The target is a carrier domain-containing protein from Micromonosporaceae.

Target sequence: MRRTRAGTVTAAQVSPPDVAAVVRAAWQEVFDTPHLADDADFFALGGSSLHAVRIIARVGEDLDLDVSVRAILETRTIRAMVSWVRAALADAGDGDRCDS

Starting binder sequence: PSERLRRDLERLFRQIRRFLRARGGKGPPRKEDVRRIFHDIIRILDRYPDSPEAHRIVQRYADFLFPIGVEIEDRERRARQ

A model of the two together, with the target as the first chain:
């Protein structure tokens, strides 16, 4: 179960998930190291397509978000991916409004 | 190398072949088709965490499919404009 008290009606009261923690944890798990700088380049770390697939899946699962396969290629770092994910979450919330 | 692993890898291979044949067709493959294959790759890794063979094969599949997935997503993005 979620530990946050989200889950009620208004979008204004929904607490955003800790995107930075989720993204960092995914990268740390996939690269099997606790020591990753937020600006370390995915490819300089030796990142493979399989690393990318695992990160995308883990982040998407943890945030219930459809993470683009391009996300790694466009962001290349934890810091940039956090920004990308935050923007994607904001867009998904807009597109999911019930009023329409 | 278990028989179950061989069957899982053969099933994945057939899924990828089917996807590649559709890629050249009139109805372009969708990003969901690629993501389904990626999900199945991760499933094999989860089922056979100690198999270097499984890891090596699915890594090659991921290396091959990843740029194709990017191409499909780019096409879908342009089609929305």
């Amino acid at each position: 179960m979620r530990r946050t008290r989200a889950g009620t009606v208004t979008a204004a009261q929904v607490s955003p998930p800790d995107v930075a923690a989720v993204v960092r944890a995914a990268w740390q798990e996939v690269f099997d190291t606790p020591h990753l700088a937020d600006d370390a380049d995915f490819f300089a770390l030796g990142g493979s397509s399989l690393h990318a697939v695992r990160i995308i899946a883990r982040v998407g699962e943890d945030l219930d978000l459809d993470v683009s396969v391009r996300a790694i290629l466009e962001t290349r770092t934890i810091r940039a991916m956090v920004s990308w994910v935050r923007a994607a979450l904001a867009d998904a919330g807009d597109g999911d409004r019930c009023d329409s | 190398p278990s028989e179950r692993l061989r069957r899982d890898l053969e099933r994945l291979f057939r899924q990828i072949r089917r996807f590649l044949r559709a890629r050249g067709g009139k109805g372009p493959p969708r990003k969901e088709d690629v993501r389904r294959i990626f999900h199945d790759i991760i499933r094999i890794l989860d089922r056979y965490p100690d198999s270097p063979e499984a890891h090596r094969i699915v890594q090659r599949y991921a290396d091959f499919l990843f740029p194709i997935g990017v191409e499909i997503e780019d096409r879908e993005r342009r089609a929305r404009q």

Every structure and outcome here reflects how a prediction model sees the interface, and none is a laboratory measurement.

## Variant 1: Q59Y

The predicted verdict on Q59Y is a severely impaired binder. In the starting design, Q59 on the binder's third helix rests against target L50. With tyrosine there, the model cannot place the binder reliably. An aromatic ring can pair well with leucine, but it may be too bulky and rigid for this spot. The starting design remains the running best.

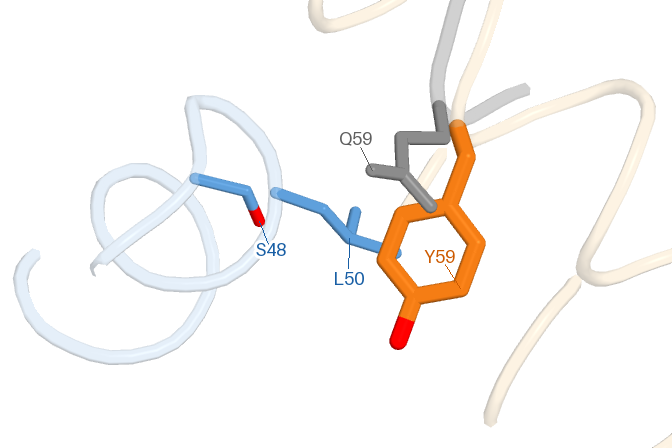
Q59Y near target S48 and L50, with the old side chain in gray, the new one in orange and target residues in blue. The close-ups each come from a single predicted structure, whose polar contacts are dashed; the description keeps to bonds found in a majority of the models.

## Variant 2: R35H and F66H

Compared with the running best, the binder carrying R35H and F66H shows a large loss of predicted affinity. R35, on the second helix, forms a salt bridge with target D66 and a hydrogen bond to the backbone of target V67. F66, on the third, sits against target S49, A52, V53, V69 and L73.

The double mutant has no dependable pose. Histidine is shorter than arginine and mostly uncharged, and it is more polar than phenylalanine, so either mutation could be responsible. Neither is kept.

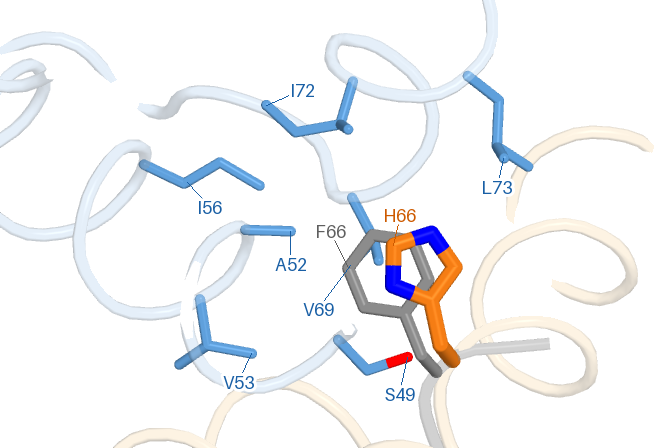
F66H among target S49, A52, V53, V69 and L73.

## Variant 3: D63V

Binding under D63V is predicted to be heavily impaired. D63, on the third helix, hydrogen-bonds to target S49, and the valine variant yields no trustworthy complex. Valine's side chain cannot accept a hydrogen bond, which probably leaves the serine without its partner. The binder keeps D63.

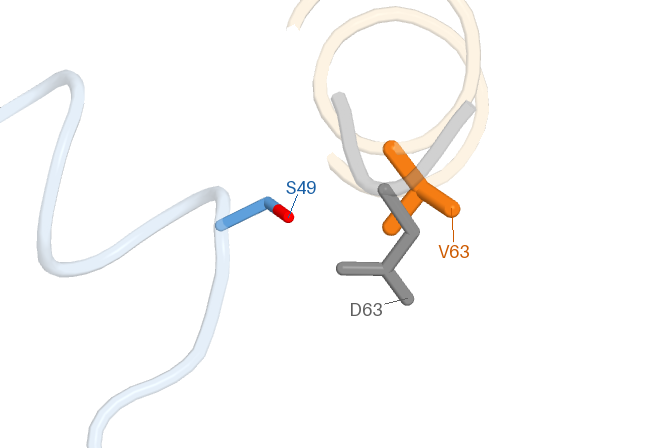
D63V beside target S49.

## Variant 4: F66Y

In the computational screen, F66Y is predicted to strengthen binding. Tyrosine retains the ring's contacts with target S49, A52, V53, V69 and L73 and adds a hydrogen bond to the backbone of target V69. Elsewhere, binder Q59 gains a hydrogen bond to target S48.

The site evidently has room for a hydroxyl on the ring. The gain could come from the added bond or from a subtle change in how the binder sits. This variant becomes the running best.

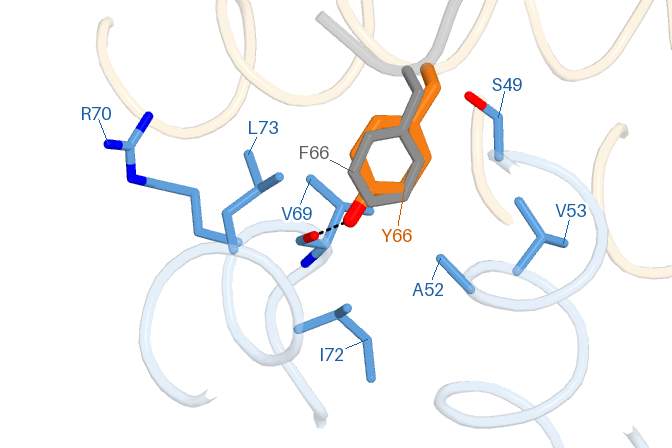
F66Y among target S49, A52, V53, V69 and L73.

## Variant 5: Q59F

For Q59F, the computed verdict is a much weaker binder. In the running best, Q59 both leans on target L50 and hydrogen-bonds to target S48. With phenylalanine, the model settles on no clear arrangement. Both aromatic replacements now fare alike, suggesting that this position suits a slimmer, flexible, polar side chain. Q59 stays.

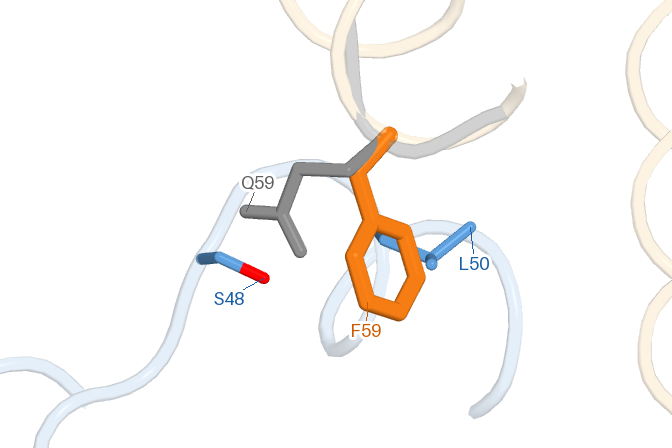
Q59F laid onto the earlier design's pose, near target S48 and L50.

## Variant 6: F38Y and Y66F

Relative to the running best, the binder with F38Y and Y66F shows a steep drop in predicted affinity. Position 38, on the second helix, touches target V53 with either ring. Restoring phenylalanine at binder position 66 removes the hydrogen bond to the target V69 backbone and the contact with target V53. Binder Q59 also loses its bond to target S48, and binder V70 separates from target R70.

The pair undoes the previous gain and adds a hydroxyl near a hydrophobic patch, but their separate costs cannot be read from this variant. Both are dropped.

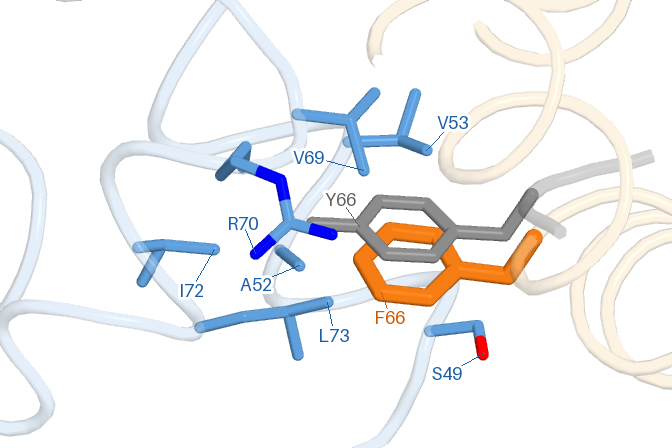
Y66F among target S49, A52, V53, V69 and L73.

## Variant 7: H39V

With H39V, modelled binding is impaired. H39, on the second helix, only grazes target A57, and valine makes no lasting contact with the target. Farther away, the salt bridge from binder R35 to target D66 disappears, as does the bond from binder Q59 to target S48. Valine is a relatively poor helix former and may shift the binder, though the local contacts alone do not explain the loss. H39 is retained.

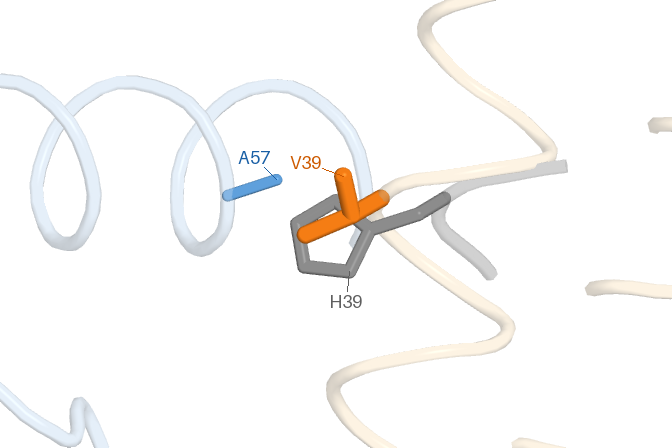
H39V near target A57.

## Variant 8: D63K

The screen predicts that D63K greatly weakens binding. The mutation trades the short, negative partner of target S49 for a long, positive one, and no reliable pose emerges. Lysine is polar, but it donates hydrogen bonds where aspartate accepts them. Together with D63V, this suggests that the serine needs a compact acceptor opposite it. The running best is unchanged.

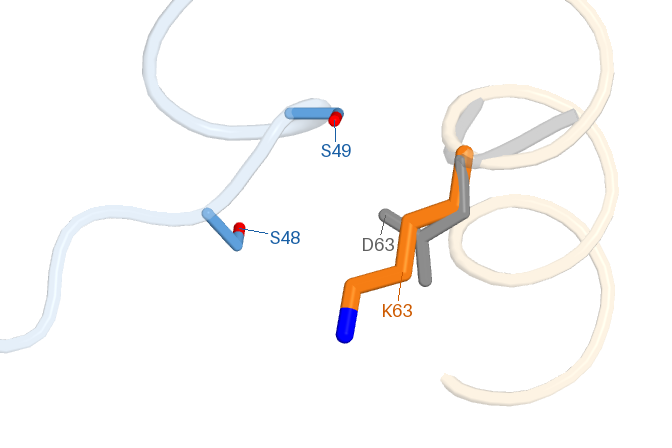
D63K laid onto the earlier design's pose, beside target S48 and S49.

## Variant 9: K31D

The verdict on K31D is a binder predicted to be far weaker. K31, on the second helix, forms a salt bridge with target D66, which lies in a loop. With aspartate, the binder has no convincing placement. The likely cause is that an attractive pair becomes two negative charges facing each other. The lysine stays.

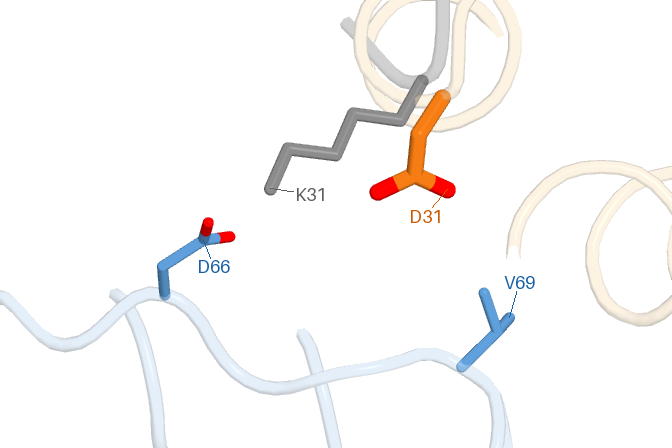
K31D near target D66 and V69.

## Variant 10: I41T and H55K

Against the running best, the binder carrying I41T and H55K loses a great deal of predicted affinity. Both positions border target L50: I41 brushes it from the second helix, and H55 lies against it from the third. After the mutations, the model is unsure where the binder goes.

A smaller polar residue and a charged one may make poor surroundings for the leucine, and threonine could also loosen the binder's own core. The two effects are not separated, and neither mutation is carried forward.

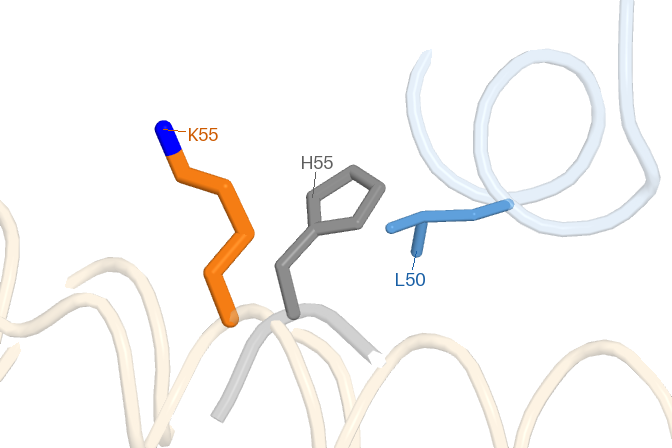
H55K beside target L50.

## Variant 11: R35K

Under R35K, binding is predicted to improve. Lysine preserves both the salt bridge to target D66 and the hydrogen bond to the target V67 backbone. Binder K31 now also rests on target V69, while binder Q59 gives up its bond to target S48 and binder Y66 its contact with target V53.

The smaller charged group may fit this loop more comfortably, but such a mixed exchange of contacts offers no clear explanation. The running best now carries F66Y and R35K.

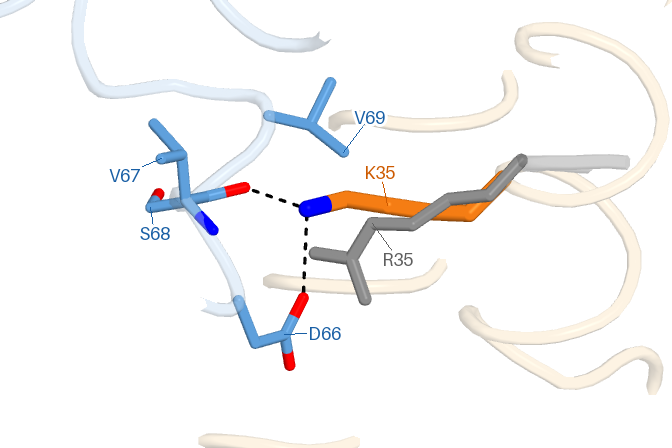
R35K beside target D66, V67, S68 and V69.

## Variant 12: L45H and V70I

In the screen, L45H with V70I is predicted to strengthen binding. On the second helix, H45 keeps leucine's contact with target L50 and extends to target R54. On the third, I70 meets target V69 and R70, just as valine does. Binder Y66 regains target V53, and binder H55 leaves target L50.

Histidine may suit a border between hydrophobic and charged residues, and isoleucine's extra carbon may fill its space better. Neither can be credited alone, and both join the running best.

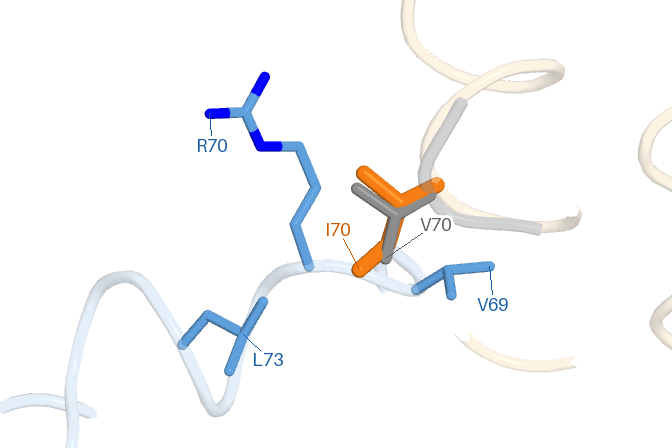
V70I near target V69, R70 and L73.

## Variant 13: E73Q

The computed verdict on E73Q is a substantially impaired binder. E73, on the binder's third helix, lies against target S68 and V69, hydrogen-bonding to S68 and to the backbone of target V69 and R70. Glutamine keeps the bonds to S68 and V69 but loses the one to R70, along with the packing on V69. Binder K35 also releases the target V67 backbone.

Glutamate can accept hydrogen bonds through both oxygens, and its charge suits backbone NH groups at the start of a helix. A neutral amide of nearly the same shape appears to be a poor substitute. E73 is kept.

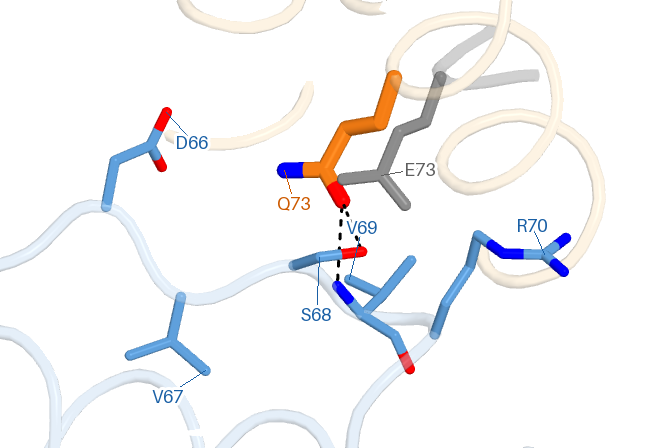
E73Q beside target S68, V69 and R70.

## Variant 14: Y66F

Compared with the running best, the binder carrying Y66F shows essentially no change in predicted affinity. Phenylalanine covers the same target residues, S49, A52, V53, V69 and L73, without the backbone hydrogen bond. The ring therefore seems to do most of the work, and the hydroxyl's earlier benefit appears to depend on the rest of the design.

This also casts suspicion on F38Y in variant 6, although the background differs. The running best keeps Y66.

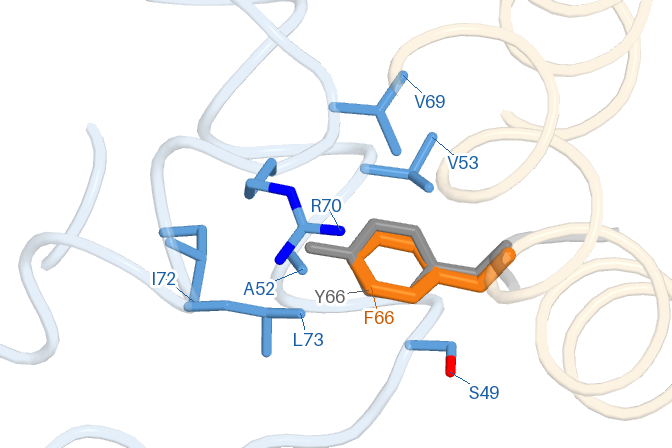
Y66F surrounded by target S49, A52, V53, V69 and L73.

## Variant 15: I42P

Modelled binding is impaired by I42P. I42, on the second helix, sits against target V53 and R54, and proline touches both as well as target A57. Binder V58 reaches target L50 and binder Q59 bonds to target S48, but binder K35 loses its hold on the target V67 backbone.

Proline lacks the backbone NH that a helix needs, so distortion of the binder may outweigh the added contacts. I42 stays.

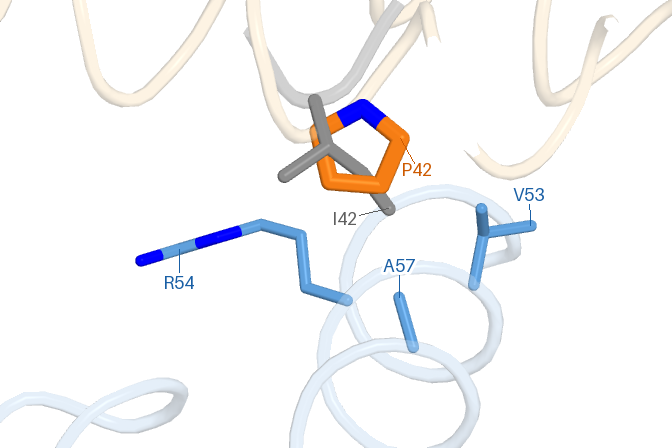
I42P facing target V53, R54 and A57.

## Variant 16: Y66R and E73Q

The screen predicts a sharp weakening from Y66R with E73Q. The pair removes both the ring on the patch around target V53, V69 and L73 and the carboxylate beside target S68, and the model finds no credible complex. Arginine is an unlikely match for that largely hydrophobic surface, but E73Q is already very costly alone, so arginine's share is unknown. Neither is kept.

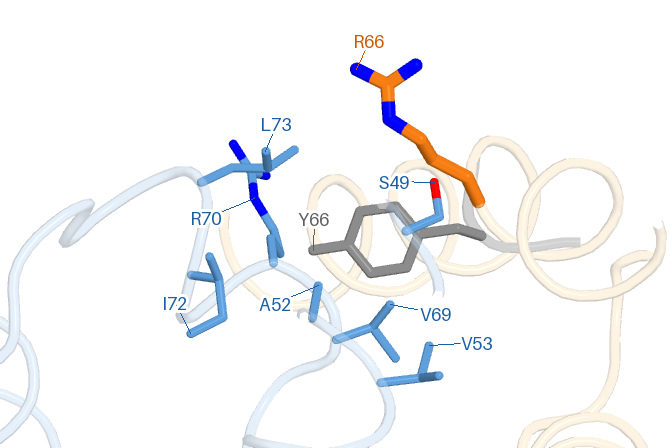
Y66R laid onto the earlier design's pose, among target S49, A52, V53, V69 and L73.

## Variant 17: H45Q

The predicted verdict on H45Q is a roughly equivalent binder. Like histidine, glutamine lies against target L50 and R54, and it adds a hydrogen bond to R54. That bond brings no evident benefit, perhaps because water competes for it at the edge of the interface. The position seems not to need a ring. H45 remains in the running best.

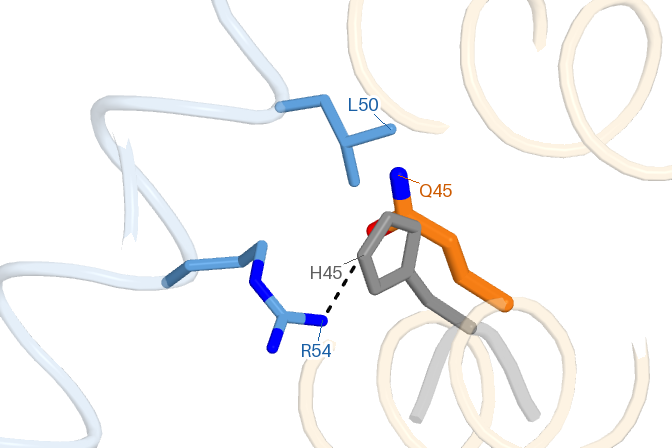
H45Q beside target L50 and R54.

## Variant 18: K31E

Next to the running best, the binder with K31E shows a major loss of predicted affinity. The salt bridge to target D66 disappears, and glutamate instead touches target V69 and hydrogen-bonds to its backbone. These contacts do not compensate. As with K31D, the result suggests that the binder needs a positive charge opposite target D66. K31 is retained.

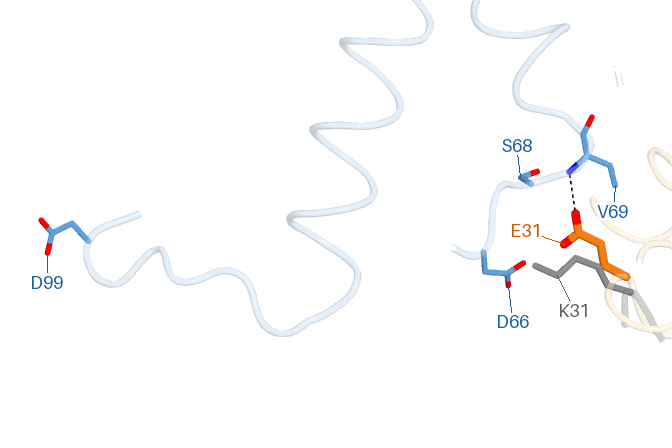
K31E near target D66, S68 and V69.

## Variant 19: F38L and I42M

Binding under F38L and I42M is predicted to be severely impaired. F38 spans target V53 and V69, whereas leucine reaches only V53. Methionine at position 42 keeps target R54 but trades V53 for A57. Binder H39 and V58 gain contacts with target A57 and L50, respectively, and binder H45 bonds to target R54, while binder D63 loses its bond to target S49.

Thinner packing around target V53 and V69 may let the binder slip, though neither mutation can be singled out. Both are dropped.

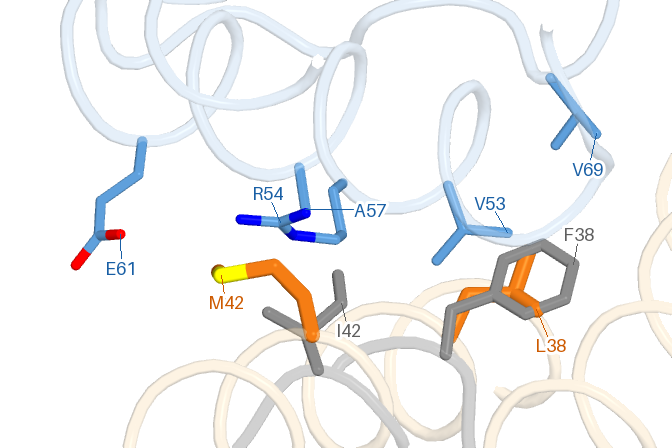
F38L and I42M facing target V53, R54, A57 and V69.

## The final design

The best design overall is variant 12, which carries R35K, L45H, F66Y and V70I. Its interface is modelled with confidence, and it is predicted to bind far better than the starting design.

Final binder sequence: PSERLRRDLERLFRQIRRFLRARGGKGPPRKEDVKRIFHDIIRIHDRYPDSPEAHRIVQRYADFLYPIGIEIEDRERRARQ

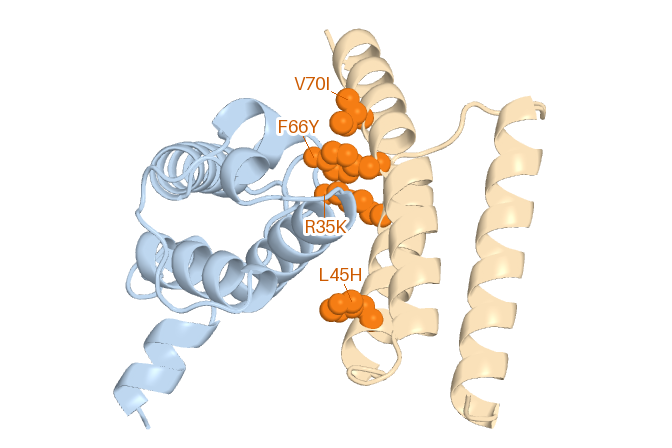
The whole final complex, with the target in pale blue, the binder in pale orange and the side chains that differ from the start as orange spheres.

## What this target wants from a binder

The predictions favor a hydrophobic center, with an aromatic ring at binder position 66 against target S49, A52, V53, V69 and L73. Tyrosine helps initially, and phenylalanine does about as well in the final background. Binder F38, I42 and I70 complete the packing around target V53 and V69.

Around this center, the predictions favor specific polar partners. Positive side chains at binder positions 31 and 35 face target D66, with lysine preferred to arginine at 35. Binder D63 pairs with target S49, and binder E73 with target S68 and the adjoining backbone. Near target L50, glutamine suits binder position 59, and either histidine or glutamine suits 45. Binder D46 and D74 form salt bridges with target R54 and R70, respectively, but neither is tested by mutation.

The changes predicted to hurt are an acid at binder position 31, valine at 39, proline at 42, an aromatic at 59, valine or lysine at 63, and neutralizing E73. Replacements at 38, 41 and 55, and histidine or arginine at 66, appear only in poorly performing pairs, so the case against them is less certain. Extra contacts alone do not raise predicted affinity, and the favored designs keep the central packing and its polar anchors together.